The target is a DUF2007 domain-containing protein from Bacteroidota.

Target sequence: MEKEWKRIYISNKIHLVEIVRAVLADNDIPSVVVDKRDSSYISIGDIEVYVSEENAILAQVLIEQNSL

Starting antibody Fv, with VH and VL each numbered sequentially: VH: QVQLQESGPGLVKPSETLSLTCTVSGGSISSGMYDWGWIRQPPGKGLEWIGSIYYSGSAAYNPSLKSRVTISVDTSKNQFSLKMNSMTAADTAVYYCAREAHIILNPEYGTIAIYFDYWGQGTLVTVSS VL: QSALTQPPSVSGAPGQRVAISCTGSSANIGAGQLVHWYQQLPRTAPKLLIYGVDKRPSGVPDRFSGSQSGTSASLVITGLQPEDEADYFCQSIDISLNAFVFGTGTKVTVL

Structure prediction before any mutation:
Amino acid sequence: MEKEWKRIYISNKIHLVEIVRAVLADNDIPSVVVDKRDSSYISIGDIEVYVSEENAILAQVLIEQNSL
Amino acid sequence: QVQLQESGPGLVKPSETLSLTCTVSGGSISSGMYDWGWIRQPPGKGLEWIGSIYYSGSAAYNPSLKSRVTISVDTSKNQFSLKMNSMTAADTAVYYCAREAHIILNPEYGTIAIYFDYWGQGTLVTVSS
Amino acid sequence: QSALTQPPSVSGAPGQRVAISCTGSSANIGAGQLVHWYQQLPRTAPKLLIYGVDKRPSGVPDRFSGSQSGTSASLVITGLQPEDEADYFCQSIDISLNAFVFGTGTKVTVL
């Protein structure tokens, strides 16, 4: 089964995105950043962090626990 | 299971402002996983995206409607809302709220799917004098 | 003029195959924007049927399939069932309009 990558964080502040990625990395969760401030996407033009589906729940818990 | 429910008046007079609220249950609007959208459908016709918002209050709008639309969010009530000014008969439609999913299907190519995975039942808004 | 054009109607007998085209342009499907499909039963809200061109959410039977090539996409229903009688809409992103765009809709009639 192909693994989808879920968005788990969105912010217009790059330093918050960097903190989220560091927290995820400390817990061995790979992440991908998409910068939608480019006009190629019509959704809200911010910076997004994605993780694989199997990590999505843990990633959300970590973000909440760190008040991010 | 997430559920969305529209609420608001079914009748609006010409030139007045439409105000609708979507109440989300079975999931949190404060999650960074989803945007939250408004979509309308004139009777017997197709679907038109109005706009989307995420929990910070940042919104994107259909440019054809942007001058008269405001979407807002109230995370404490797990709700998001639509205001549309200067209503005319052409705005008569069923108005839906929907959850907007964002996923990457192939991280190597950065291929992103953005779609509406759960919809409210819809509320008919008639613009009539 | 809609950015995504669909035939107004298609029909088939139970068990037959029907196909629904979604014709776009270089500003949407032809720019590589993915197509998603929704089923709308009479007097109900749209329901996600296919996402990411060809992915089925849980509960959607495998007789529904999607494809995308060039500036067009297609939804195919094999083994047509009476409960498939509905309106079907494609959806994508149009980078020129800077909006989500929906197809004109196709009514599927089961004979």

All structures and outcomes here were predicted by computer, and none has been tested experimentally.

Round 1 applied VH E100W and VL Y51L to the starting design, the first template, and the pair was predicted to be highly detrimental to binding. Framework residue VL Tyr51 had lain against target Glu4 and hydrogen-bonded to it, whereas leucine, with no hydroxyl, made no lasting contact. In CDR-H3, VH Glu100 had only grazed target Ser43, and tryptophan found no steady partner. VH Leu105 also lost Glu4. Releasing that glutamate plausibly hurt, although the bulky tryptophan may have contributed. Neither edit was kept.

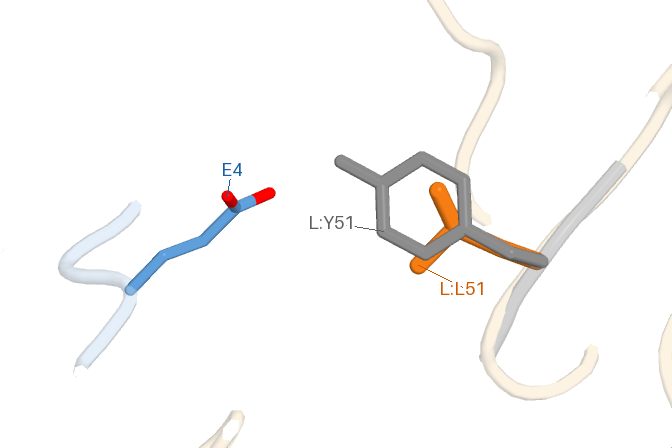
VL Y51L near target Glu4, with the old side chain gray, the new one orange and the target residue blue. In every panel, a dashed line is a polar contact in that particular model; the text goes by what most predictions agree on, which may be fewer bonds.

Round 2 tried VH S58E, and the prediction read as probably no real difference in affinity. In CDR-H2, VH Ser58 had just brushed target Ile44 and Asp46. Glutamate reached target Asn12 with a hydrogen bond but brought its negative charge close to Asp46, so the benefit and the repulsion may have cancelled. The template stayed as it was.

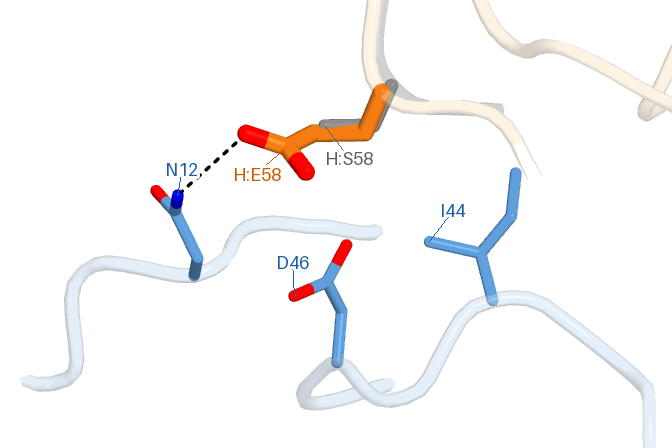
VH S58E with target Asn12, Ile44 and Asp46.

Carrying VH Y34R and VH D35G in round 3, the modelled complex appeared far less stable than the template. Both CDR-H1 residues had held target Arg7, VH Tyr34 through a backbone hydrogen bond and VH Asp35 through a salt bridge. The variant could not be placed reliably, so its contacts were unknown. Removing a negative charge and adding a positive one near an arginine was a plausible cause, and both edits were dropped.

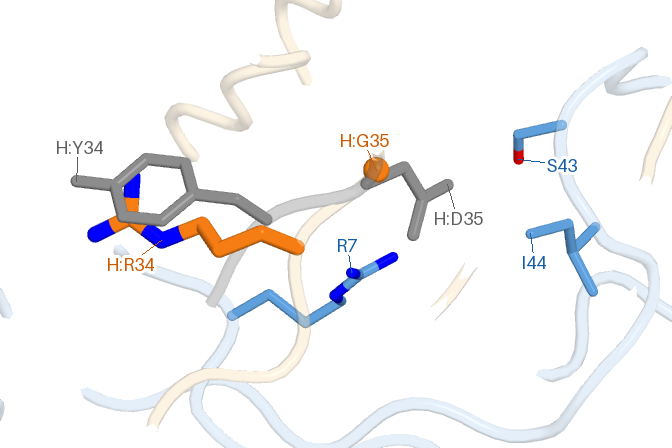
VH Y34R and VH D35G laid onto the template's pose, beside target Arg7, Ser43 and Ile44.

In round 4, VH M33S and VH D35S were predicted to harm binding severely. VH Met33 had nestled against target Lys6, Ile8 and Gln60, while the much shorter serine hydrogen-bonded to target Arg7 instead. VH Ser35 touched target Ile44 and offered no salt bridge to Arg7. The pose shifted, and neighboring CDR-H1 hydrogen bonds to Gln60 and Arg7 disappeared. Shrinking both side chains probably unseated the loop, and the pair was discarded.

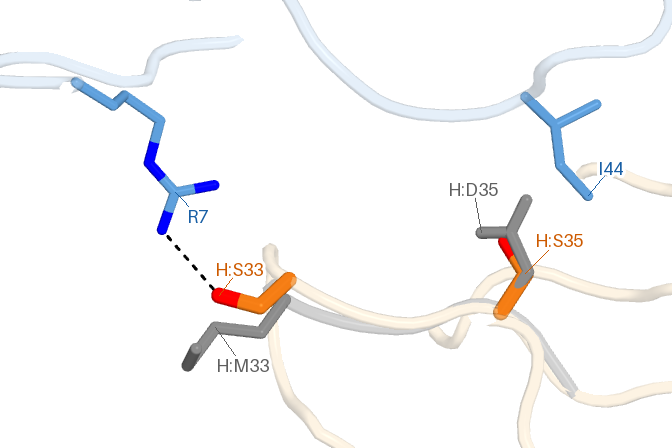
VH M33S and VH D35S near target Arg7 and Ile44, with the old binder laid onto the new pose.

For round 5, VH Y54F with VH I104T, the prediction pointed to a probable loss in affinity. In CDR-H2, VH Phe54 kept the tyrosine's contacts with target Ile10 and Ile44 but lost its hydrogen bond and packing with target Asp46. In CDR-H3, VH Thr104 preserved the backbone pairing with target Trp5 and the contact with target Tyr50. A polar threonine may have suited those aromatic neighbors poorly, but the effects could not be separated. The template stood.

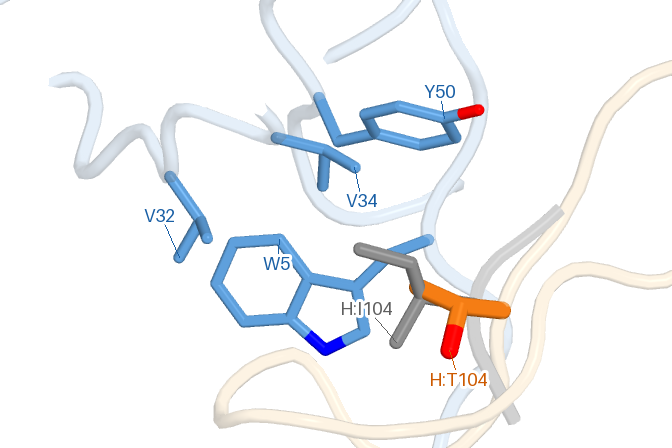
VH I104T among target Trp5, Val32, Val34 and Tyr50.

With round 6's VH S31D and VL F100L, the computed complex looked much less stable than the template. VH Ser31 in CDR-H1 had hydrogen-bonded to target Gln60, which aspartate hardly touched. In CDR-L3, VL Leu100 still met target Ile42, as the phenylalanine had. Elsewhere, VH Met33 lost target Ile8 and VH Tyr54 lost target Asp46, suggesting a disturbance that spread beyond the edited sites. Neither edit went forward.

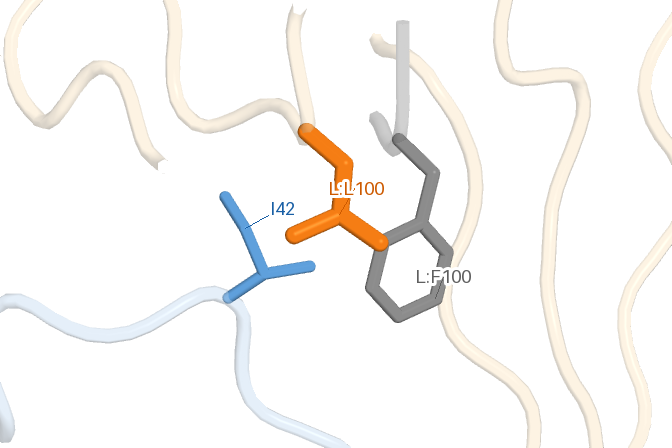
VL F100L beside target Ile42.

Applied in round 7, VH D35N and VH I104F were predicted to be detrimental to binding. VH Asn35 gave up the salt bridge to target Arg7 and bonded to the backbone of target Ile44. VH Phe104 kept target Trp5 and Tyr50 and added Val34. The pose moved, however, and VH Ser31 and VH Gly32 lost their hydrogen bonds. The larger ring may have displaced the binder, though neither edit could be blamed alone. Both were set aside.

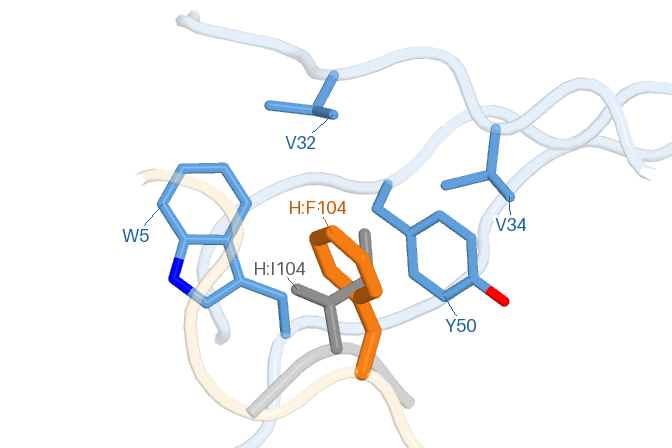
VH I104F among target Trp5, Val32, Val34 and Tyr50.

Round 8 combined VH I104L with VL F100L, and the computed verdict was a likely drop in affinity. VH Leu104 kept its backbone bond and spread across target Trp5, Val32, Val34 and Tyr50, while VL Leu100 stayed against target Ile42. Yet VH Tyr34 lost its bond to target Arg7, and VH Tyr54 came away from target Asp46. Broader local packing evidently did not ensure a better overall fit, and the template was retained.

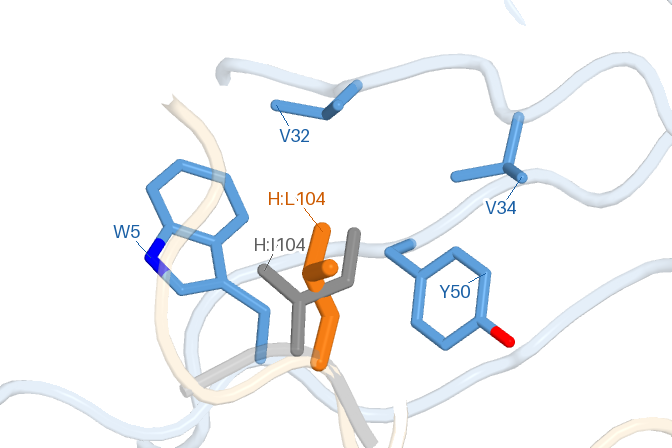
VH I104L among target Trp5, Val32, Val34 and Tyr50.

Carrying VL D94K and VL I95V in round 9, the modelled complex appeared about as stable as the template. These CDR-L3 positions had only skimmed target Ile42 and Ser40, respectively. The lysine found no steady partner, while the valine settled against Ser40. Tolerance of even a charge reversal suggested that this edge contributed little. The edits were not adopted.

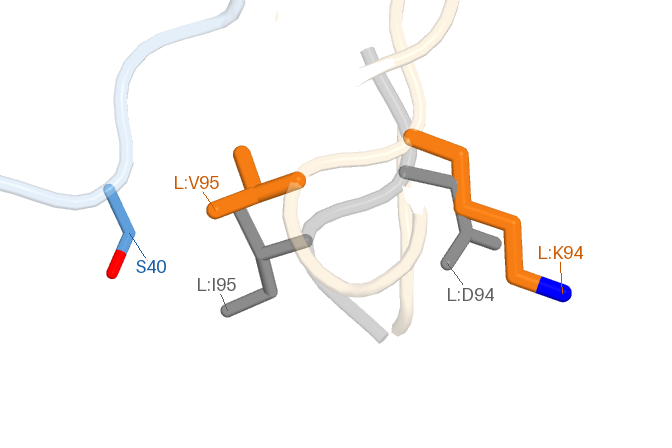
VL I95V and VL D94K with target Ser40.

In round 10, VH Y54I alone was predicted to be neutral for binding. Isoleucine kept the nonpolar contacts with target Ile10 and Ile44 and gave up target Asp46, hydrogen bond included. That bond therefore seemed dispensable when a branched aliphatic side chain covered the two isoleucines. The template did not change.

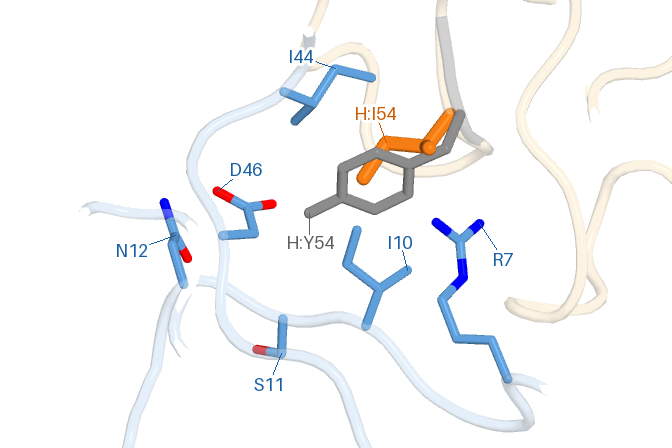
VH Y54I with target Arg7, Ile10, Ser11, Asn12, Ile44 and Asp46.

Round 11 paired VH Y54F with VH S58L, and the prediction read as a probable loss in affinity. Of the tyrosine's partners, VH Phe54 retained only target Ile10, while VH Leu58 rested on target Ile44, which the serine had merely brushed. VL Asn98 also lost target Ile42. The new side chains may have competed for room around Ile44, and neither was kept.

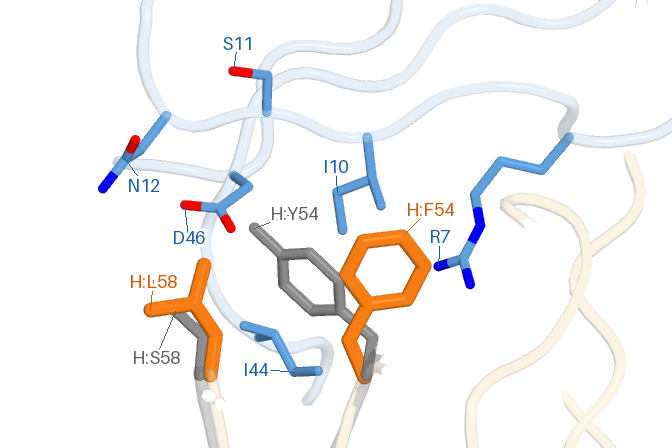
VH Y54F and VH S58L with target Arg7, Ile10, Ser11, Asn12, Ile44 and Asp46.

With VH S58E and VH I112F in round 12, the modelled complex appeared more stable than the template. In CDR-H3, VH Ile112 had touched target Val34 and Tyr41. Phenylalanine lay against target Val34, Lys36 and Tyr50, although VH His102 lost its hydrogen bond to Lys36. VH Glu58 again sat near the like-charged target Asp46. Since VH S58E alone had been neutral, the gain probably came from the ring, whose broad face suits aliphatic and aromatic neighbors. Both edits entered the new template.

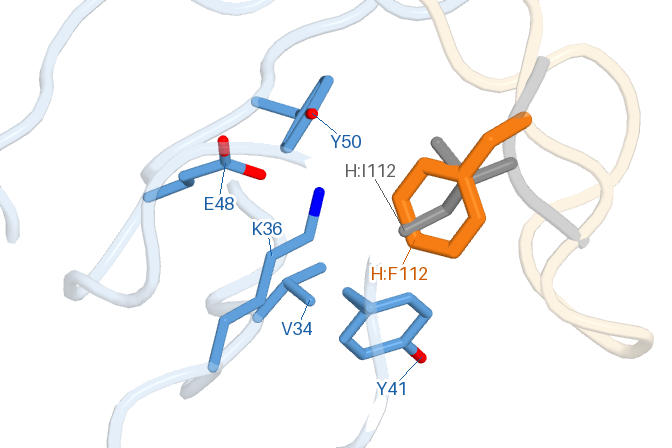
VH I112F with target Val34, Lys36, Tyr41, Glu48 and Tyr50.

Applied to this template in round 13, VH G32D was predicted to be strongly detrimental to binding. Aspartate kept the glycine's backbone hydrogen bond to target Arg7 and added contacts with target Ile8 and Tyr9. However, VH Met33 lost Ile8, and VH Tyr54 and VH Tyr55 lost their bonds to target Asp46 and the Ile10 backbone. This spot in CDR-H1 apparently had little room for a side chain, and glycine stayed.

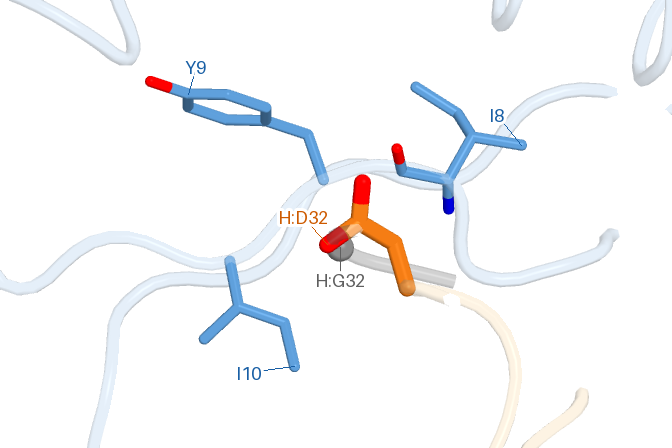
VH G32D beside target Ile8, Tyr9 and Ile10.

For round 14, VH G32S with VH I104P, the prediction was probably a large loss in affinity. VH Ser32 added hydrogen bonds to target Gln60 and the Ile8 backbone, but the pose shifted and VH Met33 lost both those residues. VH Pro104 touched target Trp5 and Tyr50 without the backbone pairing to Trp5, consistent with proline's lack of an amide hydrogen. Either change could have done the damage, and both were rejected.

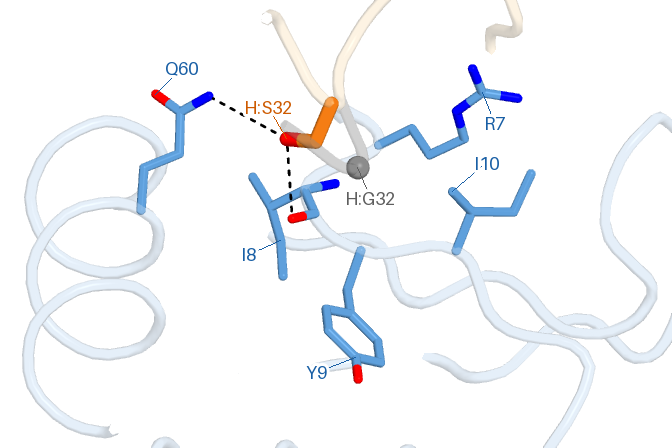
VH G32S with target Arg7, Ile8, Tyr9, Ile10 and Gln60.

Round 15 returned to VH Y54I, and the computed complex appeared more stable than the template. As in round 10, isoleucine held target Ile10 and Ile44 and released target Asp46. This time VH Ala60 also lost Ile44. These contacts did not explain the gain, but the background now included VH Glu58 and VH Phe112, and the nearby glutamate may have altered what fitted best. The edit joined the template.

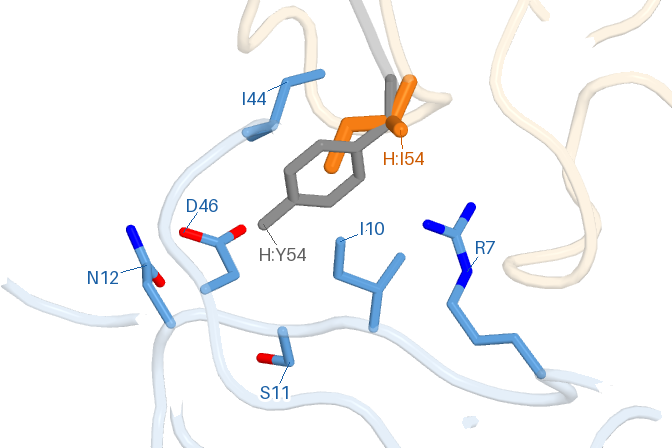
VH Y54I with target Arg7, Ile10, Ser11, Asn12, Ile44 and Asp46.

In round 16, VH D35N and VH P107I were predicted to be beneficial for binding. VH Asn35 replaced the salt bridge to target Arg7 with a hydrogen bond, keeping the partner it had abandoned in round 7. In CDR-H3, VH Ile107 retained the proline's contact with target Trp5 and extended to target Val32, while VH Ile103 lost target Glu4. Fuller coverage of that nonpolar patch may have helped, but neither edit was tested alone. Both were carried forward.

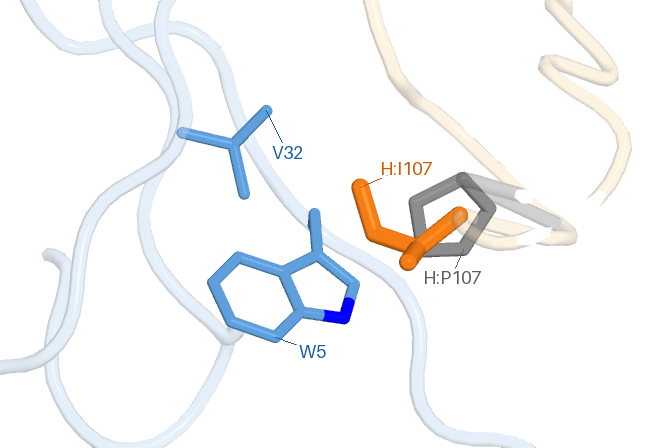
VH P107I beside target Trp5 and Val32.

The best design overall came from round 16. It carried VH D35N, Y54I, S58E, P107I and I112F with an unchanged VL, had a confidently modelled interface, and was predicted to bind far better than the start.

Final sequence: VH: QVQLQESGPGLVKPSETLSLTCTVSGGSISSGMYNWGWIRQPPGKGLEWIGSIIYSGEAAYNPSLKSRVTISVDTSKNQFSLKMNSMTAADTAVYYCAREAHIILNIEYGTFAIYFDYWGQGTLVTVSS VL: QSALTQPPSVSGAPGQRVAISCTGSSANIGAGQLVHWYQQLPRTAPKLLIYGVDKRPSGVPDRFSGSQSGTSASLVITGLQPEDEADYFCQSIDISLNAFVFGTGTKVTVL

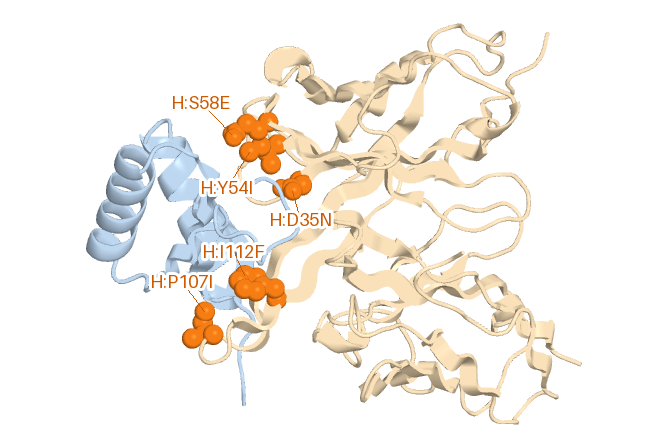
The whole final complex, with the target pale blue, the binder pale orange and side chains that differ from the start as orange spheres.

Against this target, the predictions favored a binder that paired its backbone with the strand bearing Trp5 and Arg7, through VH Ile104 and VH His102, and surrounded Arg7 with hydrogen bonds from CDR-H1. That loop did best with glycine at VH 32, methionine at VH 33 to cover target Lys6, Ile8 and Gln60, tyrosine at VH 34, and an acceptor for Arg7 at VH 35, either aspartate or, in the final background, asparagine.

Around that core, they favored well-fitted nonpolar side chains: isoleucine at VH 54 for target Ile10 and Ile44, isoleucine at VH 107 for target Trp5 and Val32, and phenylalanine at VH 112 for target Val34, Lys36, Tyr41 and Tyr50. VL contributed through Tyr51, bonded to target Glu4, and through CDR-L3 around target Ile42.

The predictions argued against adding a side chain at VH 32, shrinking VH 33 or VH 35, putting phenylalanine at VH 54, and replacing VH Ile104, VL Tyr51 or VL Phe100, though most of those warnings rested on paired edits. New contacts tended to help only when the existing hold on the target's strand survived.